# Substitutions in a minibinder against a Streptomyces DNA ligase

The binder covered a surface of ATP-dependent DNA ligase from Streptomyces that consisted mostly of loops. A tryptophan, a histidine and a proline offered rings to pack against, while several arginines supplied positive charge. The 88-residue minibinder met this surface mainly through its second and third helices.

Target sequence: MRETTEAIVGAVTGALAAPRSLLLGRYDERGRLQYTGRTTTLTQTASSTVAGLLAPAGPGHPWTGWSFSAGWGTRETLDVTLVRPELVVEVGADVARDAAGRWRHPARLHRPRTDLSPTDVPLLTLP

Starting binder sequence: SREEAIRELEEVLKKVLEYVKTGDVELYEEIIDSIVEITEEYGLEPKEERIFDVMFDLVDEFQKLGGKEKYVEEMERKFRERIEKVLQ

Computed backbone of the complex, before any changes:
């Protein structure tokens, strides 16, 4: 049985009009948008497609003031642009997760899921 | 070939061990991209996650040993043993 791979885009690296990677999340049971991981570098085509589906964040974005690790085992952080957490994407399954439920490494983007809303994405649960 | 893939992944491991010492974000991204490129080149996509696991398990182990140069050969030996099993 395939694990679910859907996640909500909450931020990007690179320009909003030409994102380099997507920072992804899922809501927990308390309604908080928890960060789960980011995609690998997007192809130019994927970047262009996704850019057309994103909107800049409004006031009160759940990740306002957050820092995002640049990689496994480092304290360096990413420069991100927050986006409205409305776009659902499908990413590669089976990325190992740490104790906090975050991916050990970036995952491949498969495709946007404009047929889904954030409420269709399974809630984050810890193993 | 399988042996060619292993040798290319061994070159990536050298960057992984350097990443433990430096924390360089650009090196991290280069490592990730290199693994993806190698798995695509050699048709290893079904094994890609296990390849990542081998690499990042060694990051954790090398960090626990303080990232010291004297442990590099041990990490390289462990990598070869583990990656050969993944790519059987």
């Amino acid at each position: 049985m395939r694990e679910t791979t859907e996640a909500i885009v909450g931020a990007v690296t690179g320009a909003l009009a030409a994102p380099r990677s997507l920072l992804l999340g899922r809501y927990d049971e308390r309604g908080r948008l928890q960060y789960t991981g980011r995609t690998t570098t997007l192809t130019q085509t994927a970047s262009s497609t996704v850019a057309g589906l994103l909107a800049p964040a409004g006031p009160g974005h759940p990740w306002t003031g957050w820092s995002f690790s640049a990689g496994w085992g480092t304290r360096e952080t990413l420069d991100v642009t927050l986006v409205r957490p409305e776009l659902v994407v499908e990413v590669g399954a089976d990325v190992a997760r740490d104790a906090a439920g975050r991916w050990r490494h970036p995952a491949r983007l498969h495709r946007p899921r404009t047929d889904l809303s954030p409420t269709d994405v399974p809630l984050l649960t810890l193993p | 070939s399988r042996e060619e893939a292993i040798r290319e992944l061994e070159e990536v491991l050298k960057k992984v061990l350097e990443y433990v010492k430096t924390g360089d974000v650009e090196l991290y991204e280069e490592i990730i991209d290199s693994i993806v490129e190698i798995t695509e080149e050699y048709g290893l996509e079904p094994k890609e996650e296990r390849i990542f696991d081998v690499m990042f398990d060694l990051v954790d182990e090398f960090q626990k040993l303080g990232g010291k140069e004297k442990y590099v050969e041990e990490m390289e030996r462990k990598f070869r043993e583990r990656i050969e099993k993944v790519l059987q």

Every structure and outcome here reflects how a prediction model saw the interface, and none was measured at the bench. Each design made one substitution in the parent sequence, meaning the best sequence up to that point.

## 1. D57E

D57E, in helix 3, left predicted binding about the same. The binder's Asp57 had formed a salt bridge with target Arg104, whereas the longer glutamate found no steady partner. That bridge may have been dispensable because binder Asp53 and Asp60 also paired with the same arginine. The parent sequence kept Asp57.

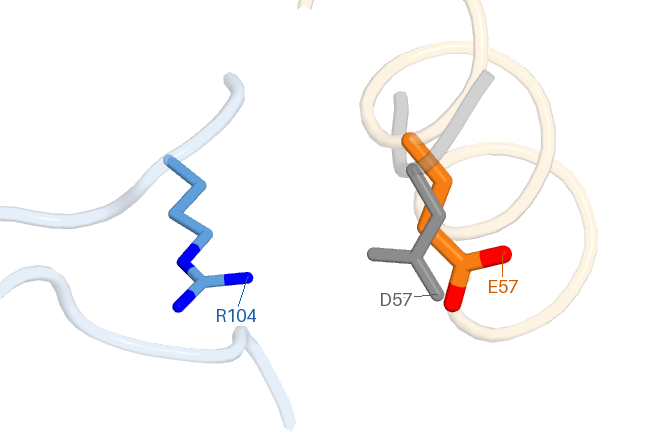
D57E beside target Arg104, with the old side chain in gray, the new one in orange and the target in blue. Dashes in these pictures mark polar contacts in a single prediction; the text counts only contacts that most of the models share.

## 2. V36E

With V36E in helix 2, the modelled interaction became weaker. Binder Val36 had rested against target Arg108. A glutamate might have been expected to pair with that arginine, but the model could not place it reliably, so no contacts were available to explain the result. Valine stayed.

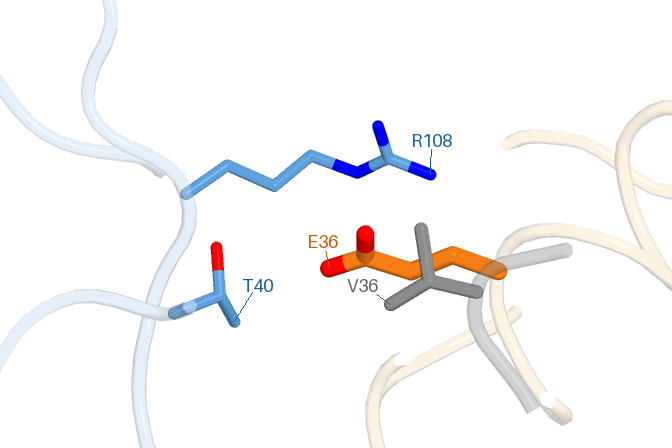
V36E, overlaid on the earlier design's pose, with target Thr40 and Arg108.

## 3. V59F

The helix 3 substitution V59F gave a better predicted binder. Valine had touched only target Trp72, while phenylalanine reached both Trp72 and Gly73. Binder Ile32 and Phe52 also came against the tryptophan. The larger ring probably covered this loop more fully, outweighing the polar contacts lost by binder Asp57 and Asp60. This design became the parent sequence.

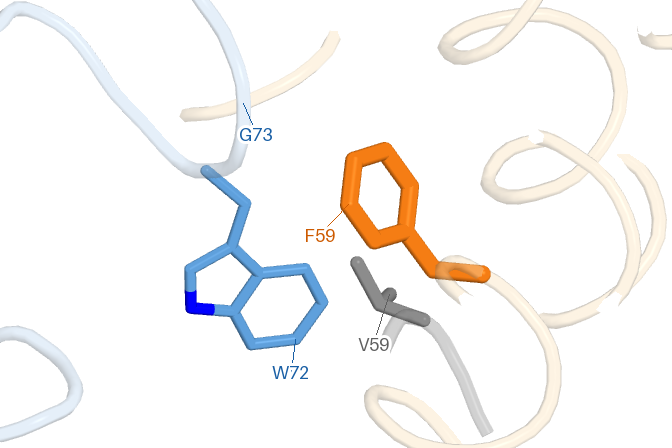
V59F with target Trp72 and Gly73.

## 4. E29D

E29D, in helix 2, strengthened the modelled interaction and was carried forward. Glutamate had bridged to Arg20 and Arg38 on the target's strands. Aspartate, one methylene shorter, kept the Arg38 bridge, settled against target Thr40 and Thr41, and hydrogen bonded to both the backbone and side chain of Thr41. Binder Glu26 took over the pairing with Arg20. The shorter acid seemed to fit the threonine loop more closely without sacrificing charge complementarity.

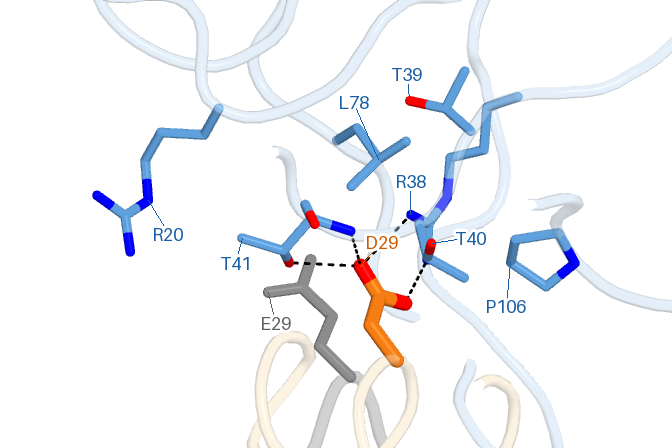
E29D among target Arg20, Arg38, Thr40 and Thr41.

## 5. E48L

The design carrying E48L in helix 3 was a poorer predicted binder and was set aside. Binder Glu48, initially paired with target Arg108, had by this stage formed a salt bridge with target Arg2. Leucine made no lasting contact in its place. Losing the charge pair was the likely cost, although binder Asp29 also gave up part of its hold on the threonine loop.

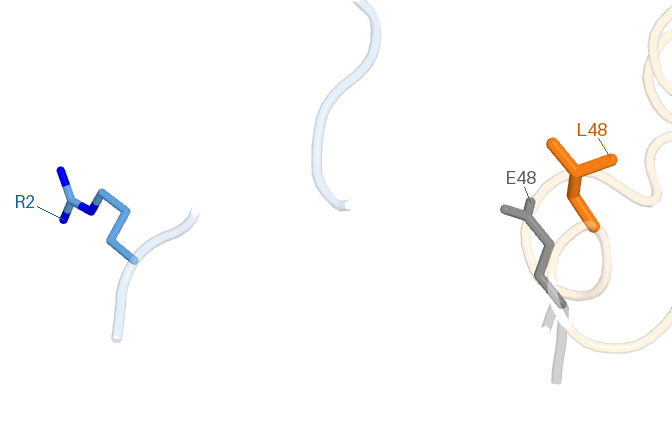
E48L next to target Arg2.

## 6. Y19N

Predicted binding weakened with Y19N in helix 1. Tyrosine had hydrogen bonded to the backbone of target Trp72. Asparagine can make such bonds too, but it held no steady contact here, presumably because it was too short to span the gap. Binder Tyr28 and Ile32 also lost some packing, and the parent sequence was unchanged.

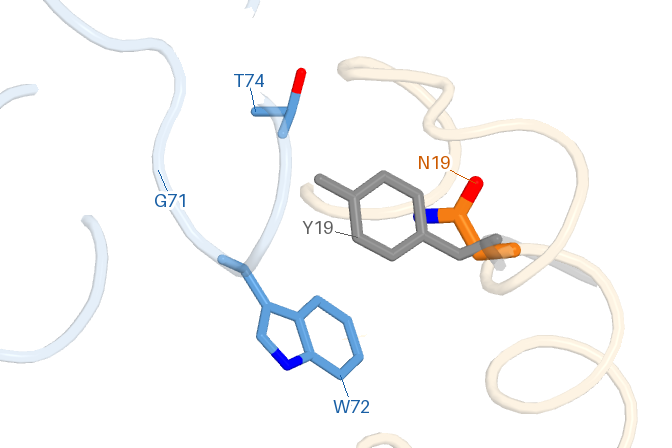
Y19N with target Gly71, Trp72 and Thr74.

## 7. V36Y

V36Y produced a better predicted binder, which became the parent sequence. From helix 2, valine had reached only target Arg108. Tyrosine lay against both Ala107 and Arg108 and hydrogen bonded to the backbone of target Pro106, while binder Tyr28 gained a hydrogen bond to target His105. A broad ring tipped with a hydroxyl apparently suited a loop that offered both packing surface and accessible backbone.

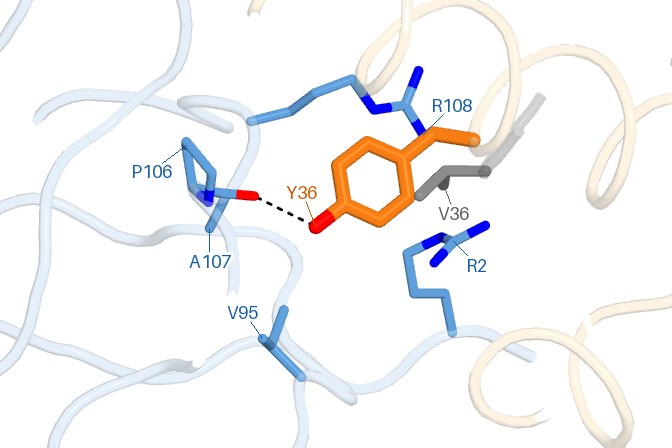
V36Y with target Arg2, Pro106, Ala107 and Arg108.

## 8. F56E

F56E, in helix 3, made no appreciable difference to the modelled interaction's strength. Phenylalanine had packed against target Trp72 and His105. Glutamate still lay against Trp72, added a hydrogen bond to it, and formed a salt bridge with target Arg104. These polar contacts may have roughly repaid the lost histidine packing. The parent sequence retained Phe56.

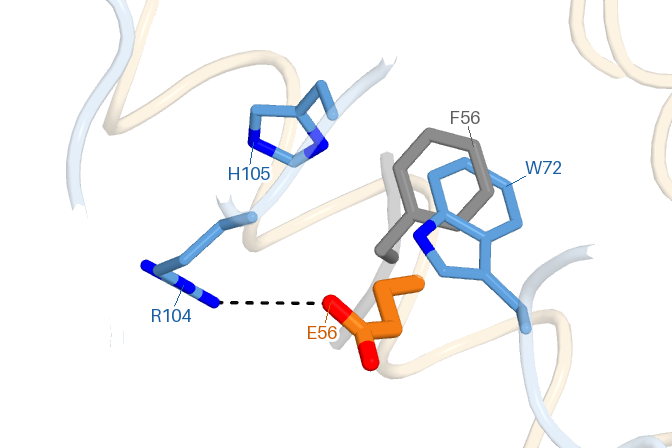
F56E with target Trp72, Arg104 and His105.

## 9. E45L

The modelled interaction grew stronger with E45L in helix 3. Glutamate had only grazed target Arg2, despite their opposite charges. Leucine packed against both Met1 and Arg2 of the target, plausibly using the nonpolar surface of the methionine and the hydrocarbon stem of the arginine. The substitution joined the parent sequence.

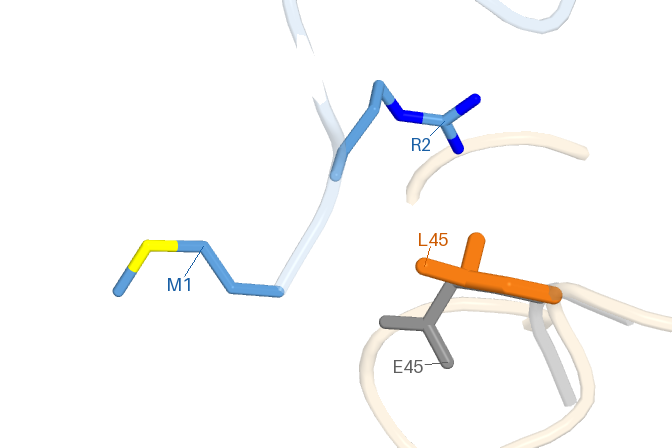
E45L beside target Met1 and Arg2.

## 10. D53W

Introducing D53W into helix 3 made a poorer predicted binder. Aspartate had formed a salt bridge with target Arg104. Tryptophan can stack on an arginine, yet here it found no stable contact. The design thus appeared to trade a useful charge pair for unused bulk, and it was not kept.

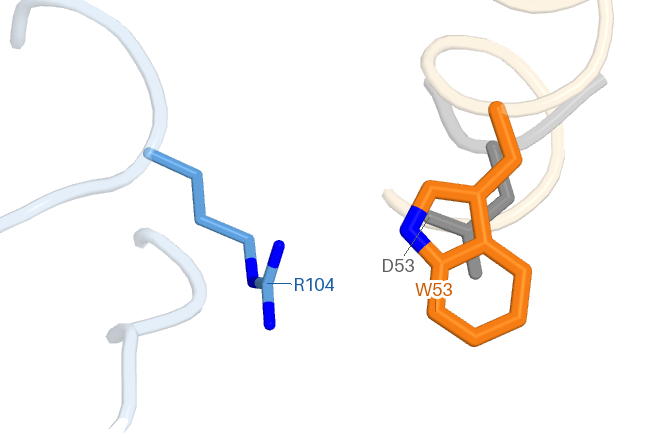
D53W beside target Arg104.

## 11. Y19E

Y19E made the modelled interaction much weaker, so tyrosine remained in helix 1. Like asparagine, glutamate lost the hydrogen bond to the backbone of target Trp72 and made no steady replacement. Binder Asp60 and Gln63 also lost their hydrogen bonds to that loop. A carboxylate cannot donate a hydrogen bond and is costly to shield from water, which might account for the larger penalty.

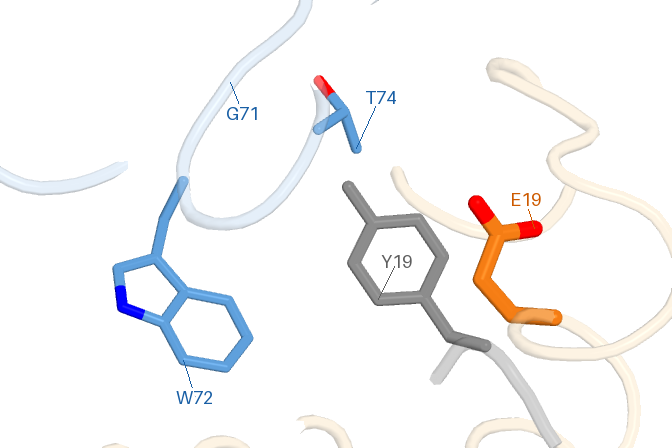
Y19E with target Gly71, Trp72 and Thr74.

## 12. F56I

The helix 3 design F56I was a far poorer predicted binder and was dropped. Isoleucine preserved the phenylalanine's contact with target Trp72 but not with His105, and binder Tyr28 and Ile32 lost their contacts with that histidine too. Since glutamate had been tolerated, hydrophobicity alone was evidently not the requirement. The branched side chain probably gave up the ring's reach without offering polar contacts in return.

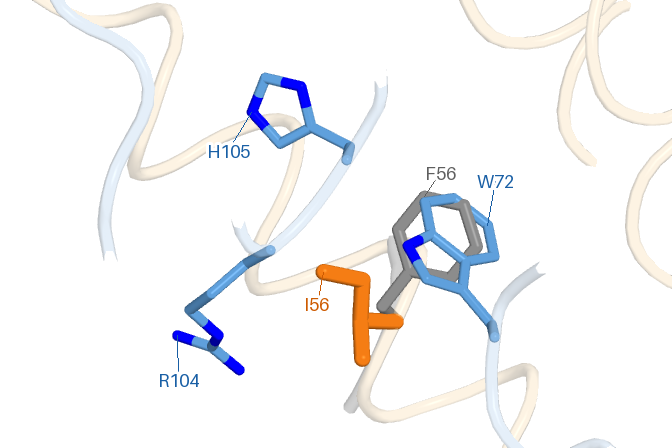
F56I with target Trp72, Arg104 and His105.

## 13. Y36G

Y36G weakened predicted binding. The tyrosine's packing against target Arg2, Ala107 and Arg108 disappeared, as did its bond to the Pro106 backbone, leaving glycine with only a backbone hydrogen bond to Arg2. New salt bridges from binder Asp33 and Glu37 to target Arg108 apparently did not compensate, and glycine may also have loosened helix 2. Tyr36 stayed in the parent sequence.

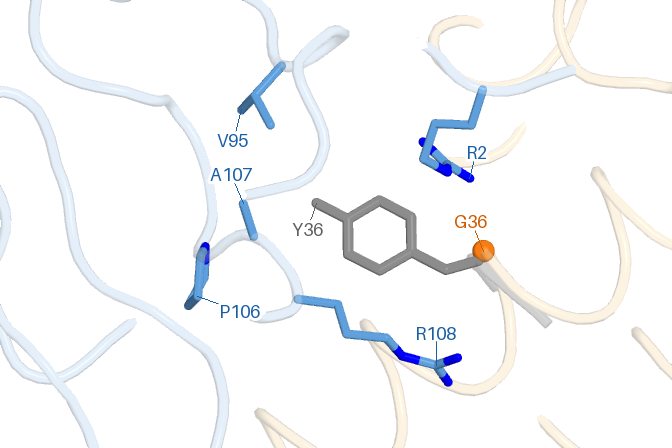
Y36G with target Arg2, Pro106, Ala107 and Arg108.

## 14. D29K

A much poorer predicted binder resulted from D29K in helix 2. Aspartate had tied together target Arg38, Thr40 and Thr41, whereas lysine merely brushed Thr41. The bridge from binder Glu26 to target Arg20 was lost as well. A long, positive side chain was probably repelled by the arginines and could not accept hydrogen bonds from the threonine. Aspartate was retained.

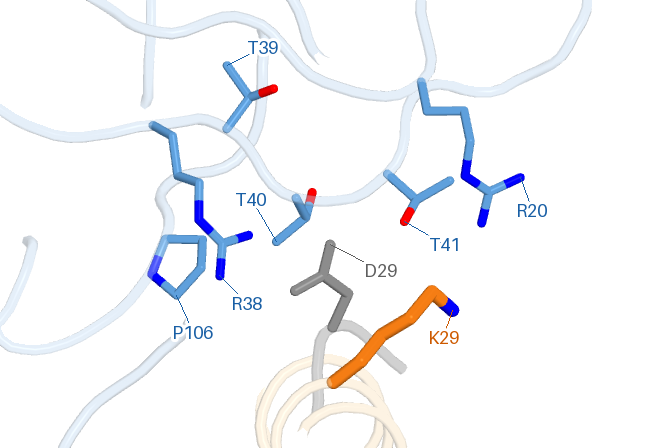
D29K among target Arg20, Arg38, Thr40 and Thr41.

## 15. F59G

After F59G in helix 3, the modelled interaction was weaker. Phenylalanine had covered target Trp72 and Gly73, but glycine scarcely reached the tryptophan, and binder Asp60 lost its contacts with it. Together with the earlier valine, this suggested that the position benefited from a large side chain over the loop. The parent sequence kept Phe59.

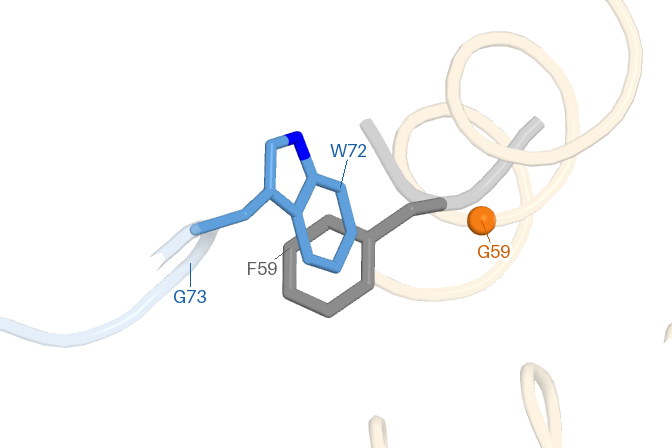
F59G with target Trp72 and Gly73.

## 16. F56D

F56D, in helix 3, gave a far poorer predicted binder and was not adopted. Aspartate still touched target Trp72, bridged to Arg104, and exchanged the ring's packing on His105 for a hydrogen bond. These contacts resembled those of the tolerated glutamate and did not readily explain the large drop. The shorter acid may have forced a less favorable fit, as binder Tyr36, Glu49 and Asp60 all lost contacts.

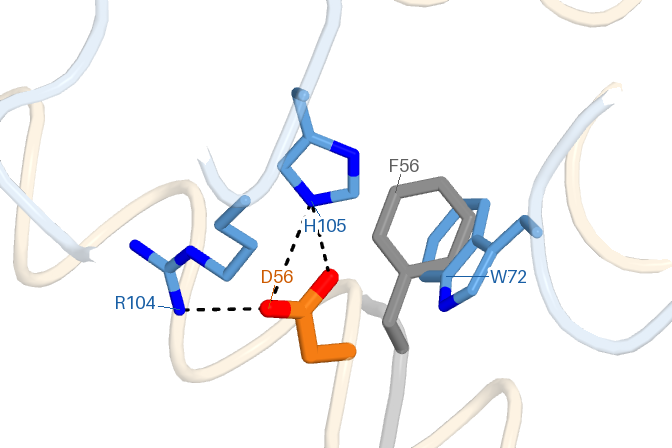
F56D with target Trp72, Arg104 and His105.

## The best design and what the target favored

The best design was design 9, which combined V59F, E29D, V36Y and E45L. It was a far better predicted binder than the starting sequence, and its interface was modelled with confidence.

Final binder sequence: SREEAIRELEEVLKKVLEYVKTGDVELYDEIIDSIYEITEEYGLLPKEERIFDVMFDLFDEFQKLGGKEKYVEEMERKFRERIEKVLQ

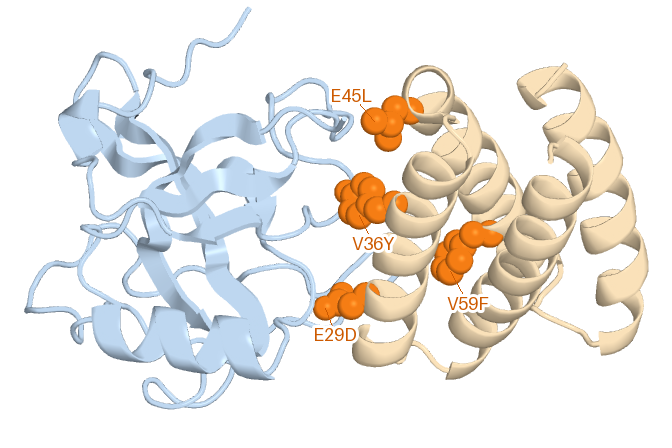
The final complex, with the target in pale blue, the binder in pale orange and the side chains that differ from the start as orange spheres.

Around target Trp72 and His105, the predictions favored aromatic side chains on the binder: Tyr19 to reach the loop backbone, Phe59 to cover the loop, and Phe56 to touch both rings. Glutamate was an even exchange at position 56. Binder Tyr28, Ile32 and Phe52 also packed here, though they were never varied. Along target Pro106 to Arg108, tyrosine was preferred at binder position 36, and beside target Met1, leucine was preferred at position 45.

Toward the target's arginines, the predictions favored well-placed acids: binder Asp29 at Arg38 and the neighboring threonines, Glu48 at Arg2, and Asp53 at Arg104. A nearby arginine was not enough to justify an acid, however, since glutamate was outperformed at binder positions 36 and 45.

The substitutions most strongly disfavored were lysine at binder position 29, glutamate at 19, and isoleucine or aspartate at 56. Predicted binding also suffered with asparagine at 19, glycine at 36 or 59, and hydrophobic replacements for the acids at 48 and 53. Side-chain length appeared to matter alongside chemical class, with the shorter acid preferred at position 29 and only the longer one tolerated at 56.